# Substitutions in a nanobody against a BrnT family toxin

The target was a bacterial BrnT family toxin.

Target sequence: MWDWDEEKRRSNLAKHGVDFAAIEDFEWSSALIRTDARRDYSELREAALGLIGPRVHFVAFTRRSGRIRIICLRKANGREEKLWIAERGS

Starting nanobody: EVKLVESGGGLVQPGGSLRLSCAASGFKSNNVIMGWYRQTPGKQRDLVADILGLGSRGYGDSVKGRFTISRDNTKNTVYLQMNSLKPEDTAVYYCAAFVLSRGGKEYWGQGTQVTVSS

This is the structural model for those sequences.
């Protein structure tokens, strides 16, 4: 169900300290998901805020035919965390 | 143990509407992409619409603006509202579920026929 570019996995780990493999523990059912409206991509990018363990994370991905391609995975910043909390409350 | 049951297919005139339902049971995880695919004889199954999480929806280009996917989490049911139907929409429509986990599996219903003809 998951794939990624290995080079992007290594660069993401170096930049953010998060291995793409952590996506296995991401809680999609409670995630706040938005489609990226930028029109310069050949595939639609999506972004999600959701839990990995006790911490809210940000994931950027594309989706096609039941597969998810991971582009970026990192801990959410404070504004993103507040957004995720607010949307769950509504 | 996982079971997907489609309903709501049938014959409809061009410009008409249909609503497909897919009742799902037997999942061990809530992390699932659910969706609709369609197939005509001699062709591959094409994505019609899918839904992830609390409302991330994807649509095939030919159905954007005419079809709407929705999900009732309390009943574990997915719906496809099909409006402005065209003869080109004639196909067998399959419900599908893709479990988002390490050994994740894909599940398919038996299909429901939709025929758009005058």
């Amino acid at each position: 169900m998951w794939d990624w570019d290995e080079e992007k996995r290594r660069s993401n780990l170096a930049k953010h300290g998060v291995d793409f493999a952590a996506i296995e523990d991401f809680e999609w059912s409670s995630a706040l998901i938005r489609t990226d409206a930028r029109r310069d991509y050949s595939e639609l990018r999506e972004a999600a805020l959701g839990l990995i363990g006790p911490r809210v994370h940000f994931v950027a991905f594309t989706r096609r035919s039941g597969r998810i391609r991971i582009i970026c995975l990192r801990k959410a910043n404070g504004r993103e965390e507040k957004l995720w909390i607010a949307e769950r409350g509504s | 143990e996982v079971k997907l049951v489609e309903s709501g297919g049938g014959l409809v005139q061009p410009g008409g509407s249909l609503r497909l339902s897919c009742a799902a049971s037997g999942f061990k995880s809530n992390n699932v992409i659910m969706g609709w695919y369609r197939q005509t004889p001699g062709k591959q199954r094409d994505l019609v619409a899918d839904i992830l999480g609390l409302g991330s929806r994807g649509y095939g280009d030919s159905v954007k603006g005419r079809f709407t996917i929705s999900r009732d989490n309390t009943k574990n049911t997915v719906y496809l509202q099909m409006n402005s139907l065209k003869p080109e929409d004639t196909a067998v429509y399959y419900c599908a579920a893709f479990v988002l986990s390490r050994g994740g599996k894909e599940y398919w219903g038996q299909g429901t026929q939709v025929t758009v003809s005058s």

All structures and outcomes came from computation, and none was measured in an experiment.

## Mutant 1: Ser56→Thr

Ser56→Thr, in the nanobody's CDR2, sent computed binding far down. The serine had rested against target Ile33 and hydrogen-bonded to target Glu46 and Arg63, whereas the mutant could not be placed reliably. Threonine keeps the hydroxyl, so its extra methyl probably did not fit.

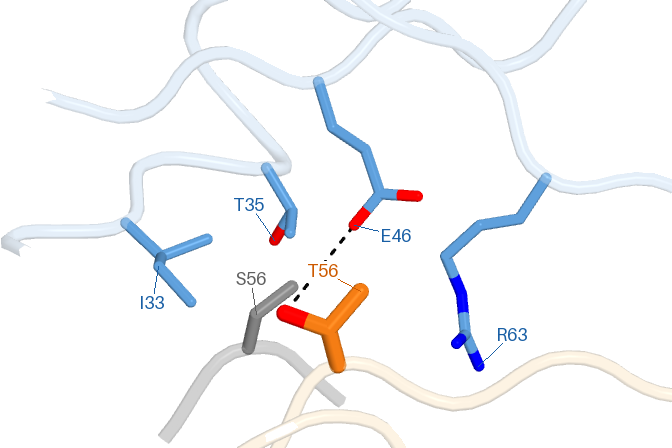
Ser56→Thr, with the old side chain gray, the new one orange, and target Ile33, Thr35, Glu46 and Arg63 blue. The close-ups each come from a single predicted structure, whose polar contacts are dashed; the text counts only contacts that most of the models share.

## Mutant 2: Phe98→Trp and Glu106→Leu

The CDR3 pair Phe98→Trp and Glu106→Leu was predicted to be severely damaging. Phe98 had lain against target Met1 and Gly66, while Glu106 only grazed Met1. No dependable complex emerged, and this mutant alone could not separate the two effects.

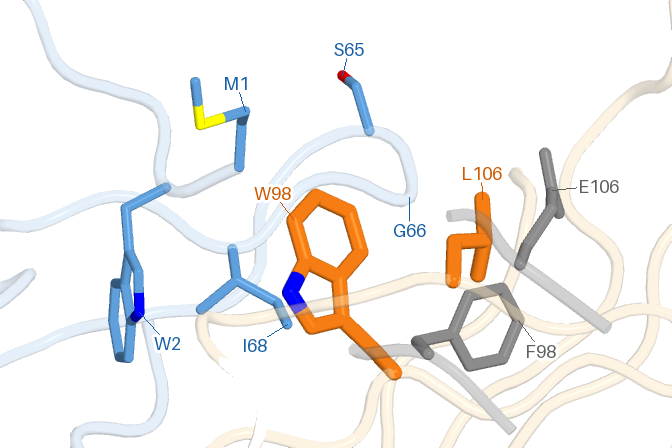
Phe98→Trp and Glu106→Leu with target Met1, Gly66 and Ile68.

## Mutant 3: Arg57→Phe

With Arg57→Phe in CDR2, computed binding went up, and the mutant became the incumbent. Both residues only brushed target Arg63, and binder Asn31 lost a hydrogen bond to the target's Ser29 backbone, so contacts did not explain the gain. Removing a positive charge near Arg63 may have eased repulsion.

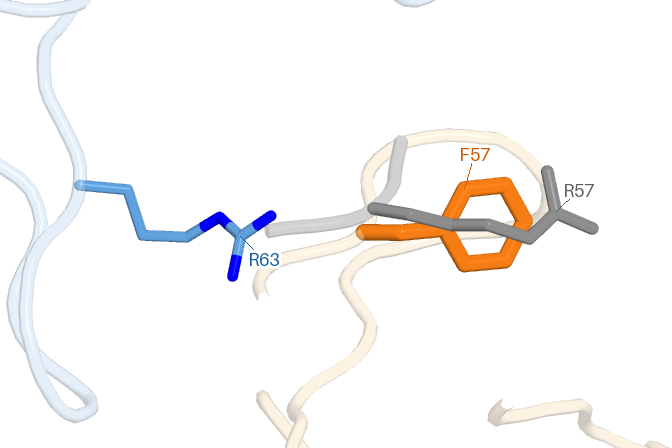
Arg57→Phe beside target Arg63.

## Mutant 4: Phe57→Asp and Arg102→Leu

The mutant carrying Phe57→Asp and Arg102→Leu was predicted to bind worse. Asp57 formed no salt bridge with target Arg63. In CDR3, Leu102 kept the backbone hydrogen bond to target Glu24 and added packing there, but binder Leu100 lost touch with target Met1. Neither substitution could be blamed individually.

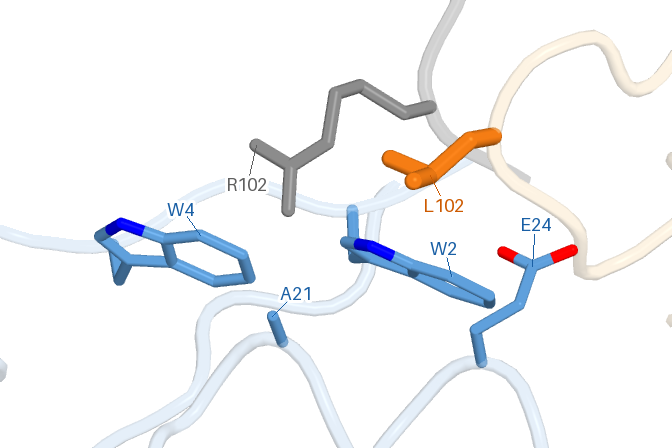
Arg102→Leu with target Trp2, Trp4, Ala21 and Glu24.

## Mutant 5: Arg102→Thr and Glu106→Leu

Computed binding dropped steeply with Arg102→Thr and Glu106→Leu. In the incumbent, Arg102's backbone bonded to target Glu24 and Glu106 leaned on target Met1. The mutant gave no trustworthy arrangement. Threonine can make the same backbone bond, which cast suspicion on Leu106 without isolating it.

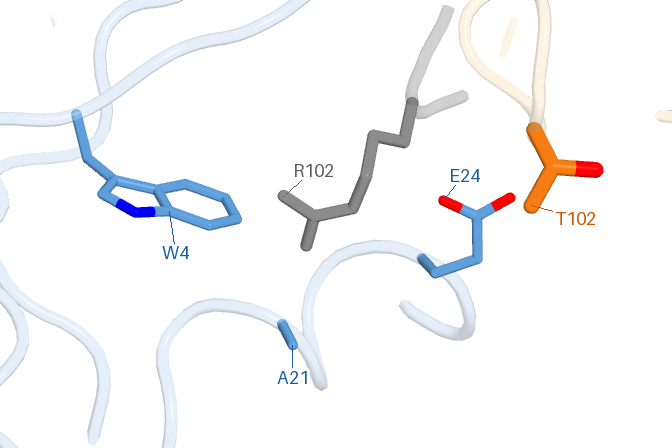
Arg102→Thr laid onto the incumbent's pose, near target Trp4, Ala21 and Glu24.

## Mutant 6: Leu52→Tyr

Leu52→Tyr was predicted to be highly damaging. This CDR2 leucine had nestled among target Trp28, Ile33, Phe61 and Arg63, and the tyrosine version found no convincing fit. That largely hydrophobic patch probably could not accommodate a long ring with a polar tip.

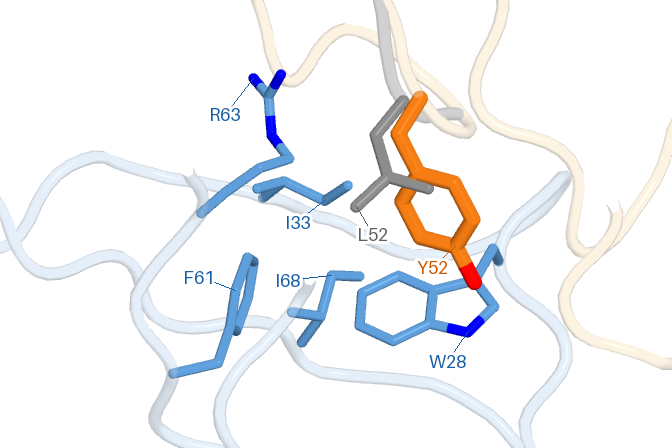
Leu52→Tyr laid onto the incumbent's pose, among target Trp28, Ile33, Phe61 and Arg63.

## Mutant 7: Leu100→Trp

After Leu100→Trp in CDR3, the nanobody was predicted to bind far worse. Leucine had contacted target Met1, Trp2, Trp28 and Ile68, but the mutant's placement was uncertain. Both residues are hydrophobic, so the indole's size and rigidity were the likelier problem.

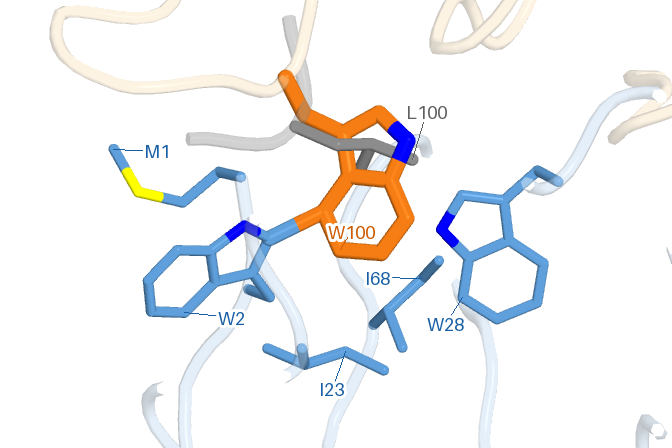
Leu100→Trp with target Met1, Trp2, Trp28 and Ile68.

## Mutant 8: Leu52→Val and Leu54→Glu

Together, Leu52→Val and Leu54→Glu drove computed binding sharply down, leaving no reliable complex. Valine may have been too short to reach the patch around target Trp28 and Phe61. Leu54 had merely skimmed target Ser29, but a new charge there could also have contributed.

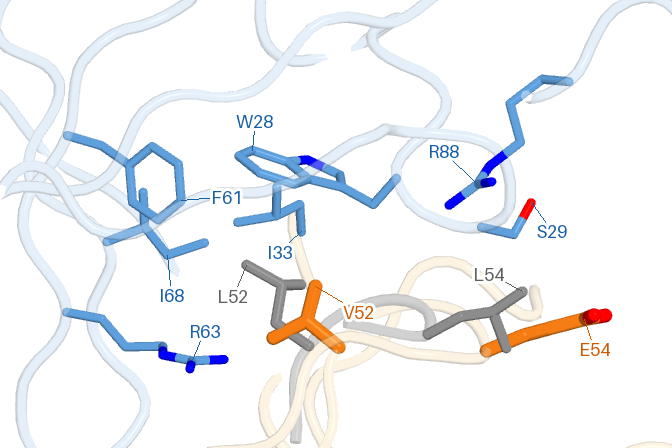
Leu52→Val and Leu54→Glu with target Trp28, Ser29, Ile33 and Phe61.

## Mutant 9: Arg102→Lys

Arg102→Lys was predicted to be tolerated but brought no gain, so arginine stayed. The hydrogen bond to target Glu24 survived, as expected of one made by the binder's backbone. Binder Leu100 lost its contact with target Met1 at no evident cost.

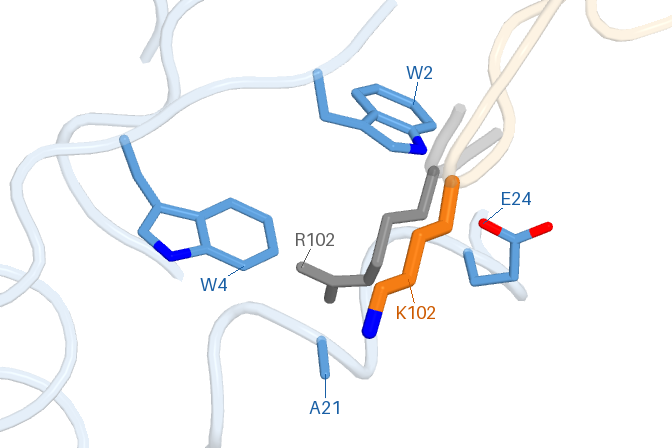
Arg102→Lys near target Trp2, Trp4, Ala21 and Glu24.

## Mutant 10: Ser56→Gly

Ser56→Gly was predicted to be advantageous and joined Phe57 in the incumbent. Glycine kept the backbone hydrogen bond to target Arg63 while giving up serine's side-chain contacts, and binder Leu100 parted from target Trp2.

In exchange, binder Leu54 gained packing against target Ser30 and a backbone-to-backbone bond with Ala31, and binder Asn31 recovered its bond to target Ser29. A smaller, more flexible residue may have let CDR2 settle closer, which would also fit threonine's poor showing.

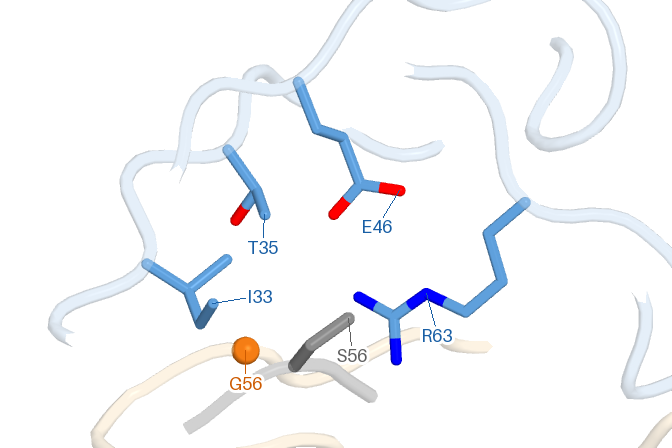
Ser56→Gly with target Ile33, Thr35, Glu46 and Arg63.

## Mutant 11: Phe98→Trp

On its own, Phe98→Trp made computed binding fall a long way. Either ring sat against target Gly66, and the only contact lost was binder Asn31's bond to target Ser29, too little to explain the drop. Excess bulk was a plausible cause, and might have affected mutant 2 as well.

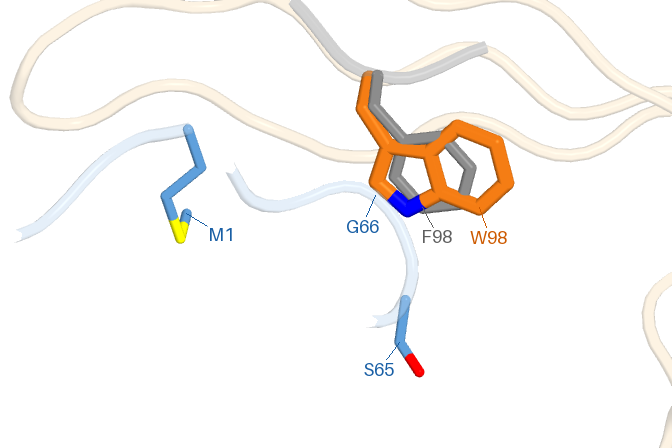
Phe98→Trp with target Met1, Ser65 and Gly66.

## Mutant 12: Val99→Ile

Val99→Ile left computed binding about level and was not kept. Both versions of this CDR3 residue made only glancing contact with target Met1, so the added carbon apparently had nothing to engage.

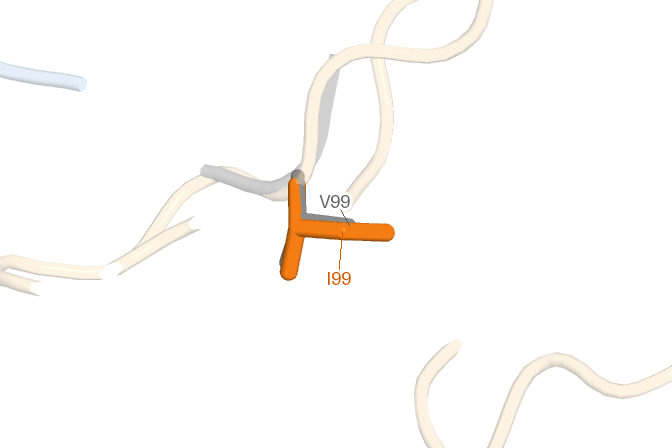
Val99→Ile, with no target residue close enough to be drawn.

## Mutant 13: Leu54→Gln and Gly55→Asp

With Leu54→Gln and Gly55→Asp, the nanobody was predicted to bind better, and both entered the incumbent. Leu54 had touched target Ser30 and Ala31 and paired with the backbone of Ala31 and Ile33. Gln54 instead hydrogen-bonded to the target's Ser29 backbone, which binder Asn31 released.

Gly55 had hardly reached target Ile33, whereas Asp55 packed against it, bonded to its backbone and formed a salt bridge with target Arg88. That charge pair was an attractive explanation, although neither substitution was tested alone.

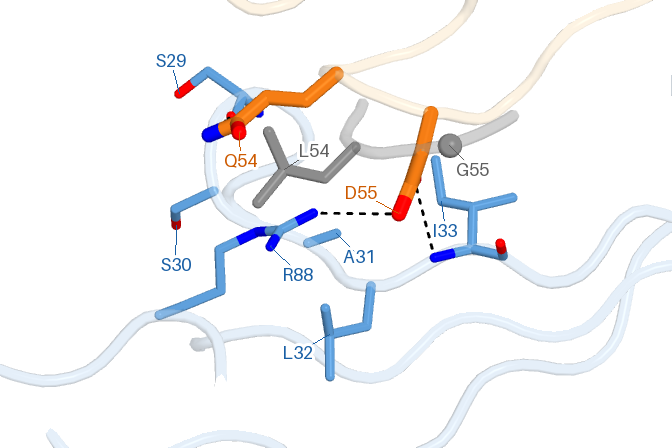
Leu54→Gln and Gly55→Asp with target Ser29, Ala31, Ile33 and Arg88.

## Mutant 14: Gly53→Trp

A large fall in computed binding followed Gly53→Trp. Glycine had lightly touched target Trp28, Ser29 and Ile33. Tryptophan gained packing and a hydrogen bond at Ser29, but binder Asn31, Gln54 and Asp55 lost their bonds to the target backbone at Phe26, Ser29 and Ile33, respectively. The big ring probably displaced its neighbours.

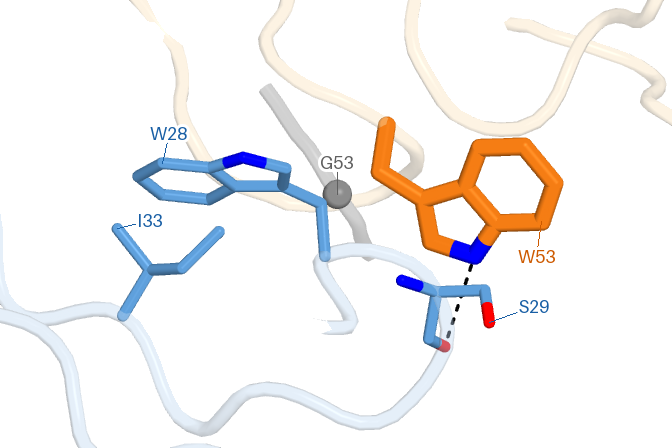
Gly53→Trp beside target Trp28, Ser29 and Ile33.

## Mutant 15: Phe57→Arg and Lys105→Glu

Combining Phe57→Arg with Lys105→Glu was predicted to be damaging. Position 57 stayed at the fringe of target Thr35 and Arg63, as did position 105 at target Met1, but binder Ile33 lost its packing against Arg63. The reversion may have restored charge repulsion, in line with mutant 3, though Glu105's share was unknown.

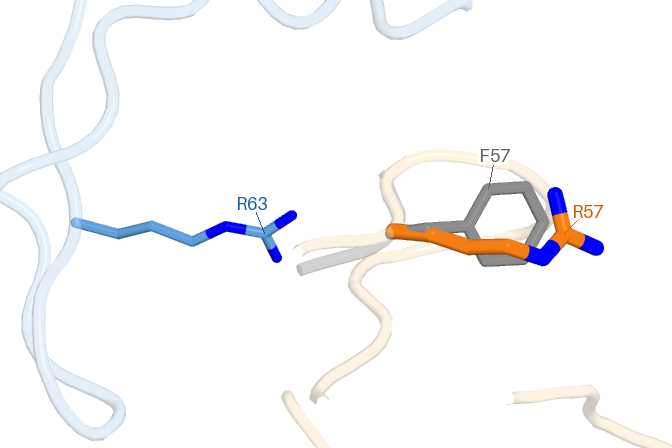
Phe57→Arg beside target Arg63.

## Mutant 16: Val99→Ser and Arg102→Ser

Val99→Ser and Arg102→Ser were predicted to be tolerated, and the incumbent stood. By now Val99 had a backbone hydrogen bond with target Met1. The serines preserved both this and the bond to target Glu24, losing only arginine's contact with target Trp2. These positions seemed to work mainly through their backbones.

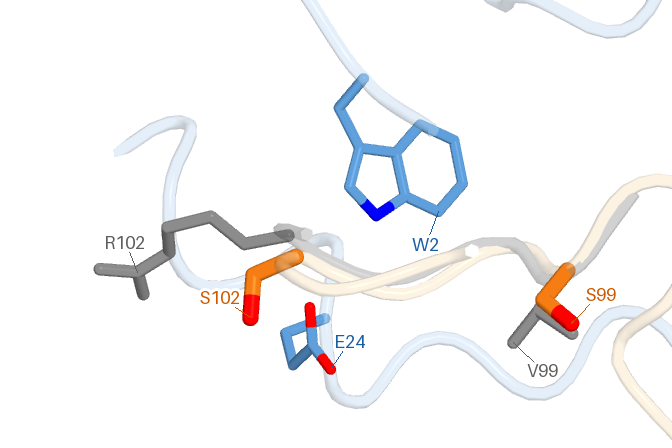
Val99→Ser and Arg102→Ser with target Trp2 and Glu24.

## Mutant 17: Asn30→Lys

Computed binding scarcely moved with Asn30→Lys, which was not adopted. Either residue at this CDR1 position just grazed target Ser29, and the new charge found no partner.

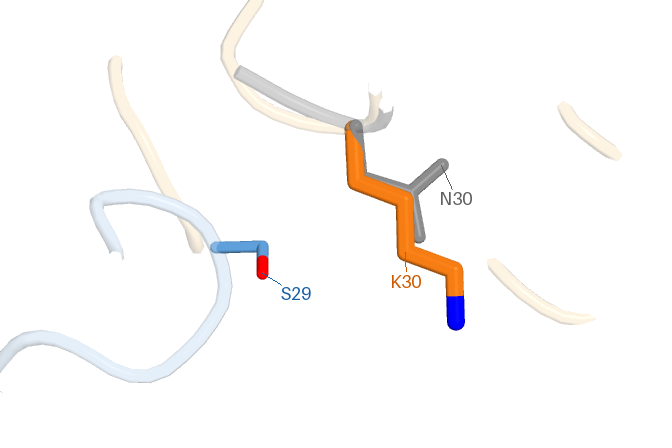
Asn30→Lys near target Ser29.

## Mutant 18: Ile51→Ser and Gly56→Ile

The mutant with Ile51→Ser and Gly56→Ile was predicted to bind much worse. Ile56 met target Ile33 but forfeited the backbone bond to target Arg63, and position 51 lost its faint contact with that arginine. Binder Ile33, Tyr37 and Leu52 also came away from target Arg63, Ser65 and Ile33, respectively. As with threonine, β-branching at 56 may have distorted the loop, though Ser51 could have unsettled it too.

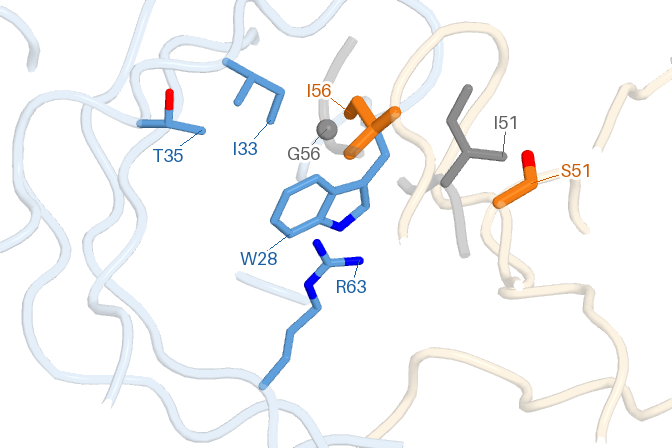
Ile51→Ser and Gly56→Ile with target Trp28, Ile33, Thr35 and Arg63.

## The final design and what the target wants

The best design was mutant 13, carrying Leu54→Gln, Gly55→Asp, Ser56→Gly and Arg57→Phe. It was predicted to bind far better than the start, with moderate confidence in the modelled interface.

Final sequence: EVKLVESGGGLVQPGGSLRLSCAASGFKSNNVIMGWYRQTPGKQRDLVADILGQDGFGYGDSVKGRFTISRDNTKNTVYLQMNSLKPEDTAVYYCAAFVLSRGGKEYWGQGTQVTVSS

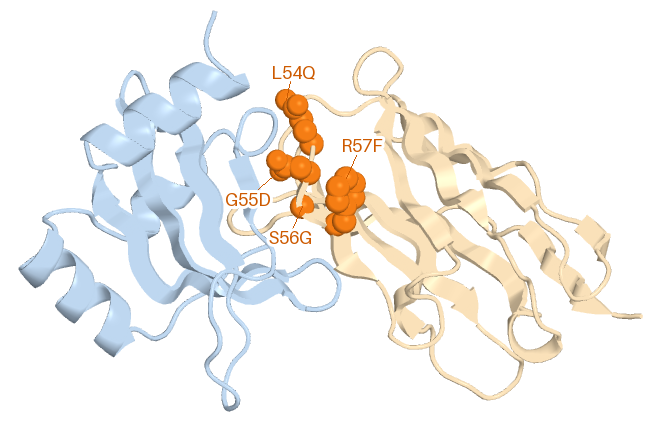
The final complex, with the target pale blue, the binder pale orange and the side chains that differ from the start as orange spheres.

The predictions favored moderately sized hydrophobic residues at the core: Leu52 and Leu100 around target Trp28 and Ile68, and Phe98 over target Met1 and Gly66. Three binder residues that were never varied also carried the interface. Asn31 bonded to the target backbone, Ile33 lay against target Arg63, Gly66 and Ile68, and Asp50 formed a salt bridge with Arg63.

In CDR2, the predictions preferred glycine at 53 and 56, phenylalanine over arginine at 57, and the polar pair Gln54 and Asp55, which reached the target backbone and Arg88. Binder positions 30, 99 and 102 accepted some other side chains without benefit. The changes to avoid, on these predictions, were larger aromatics at 52, 53, 98 or 100, β-branched residues at 56 and, less certainly, valine at 52 or leucine at 106.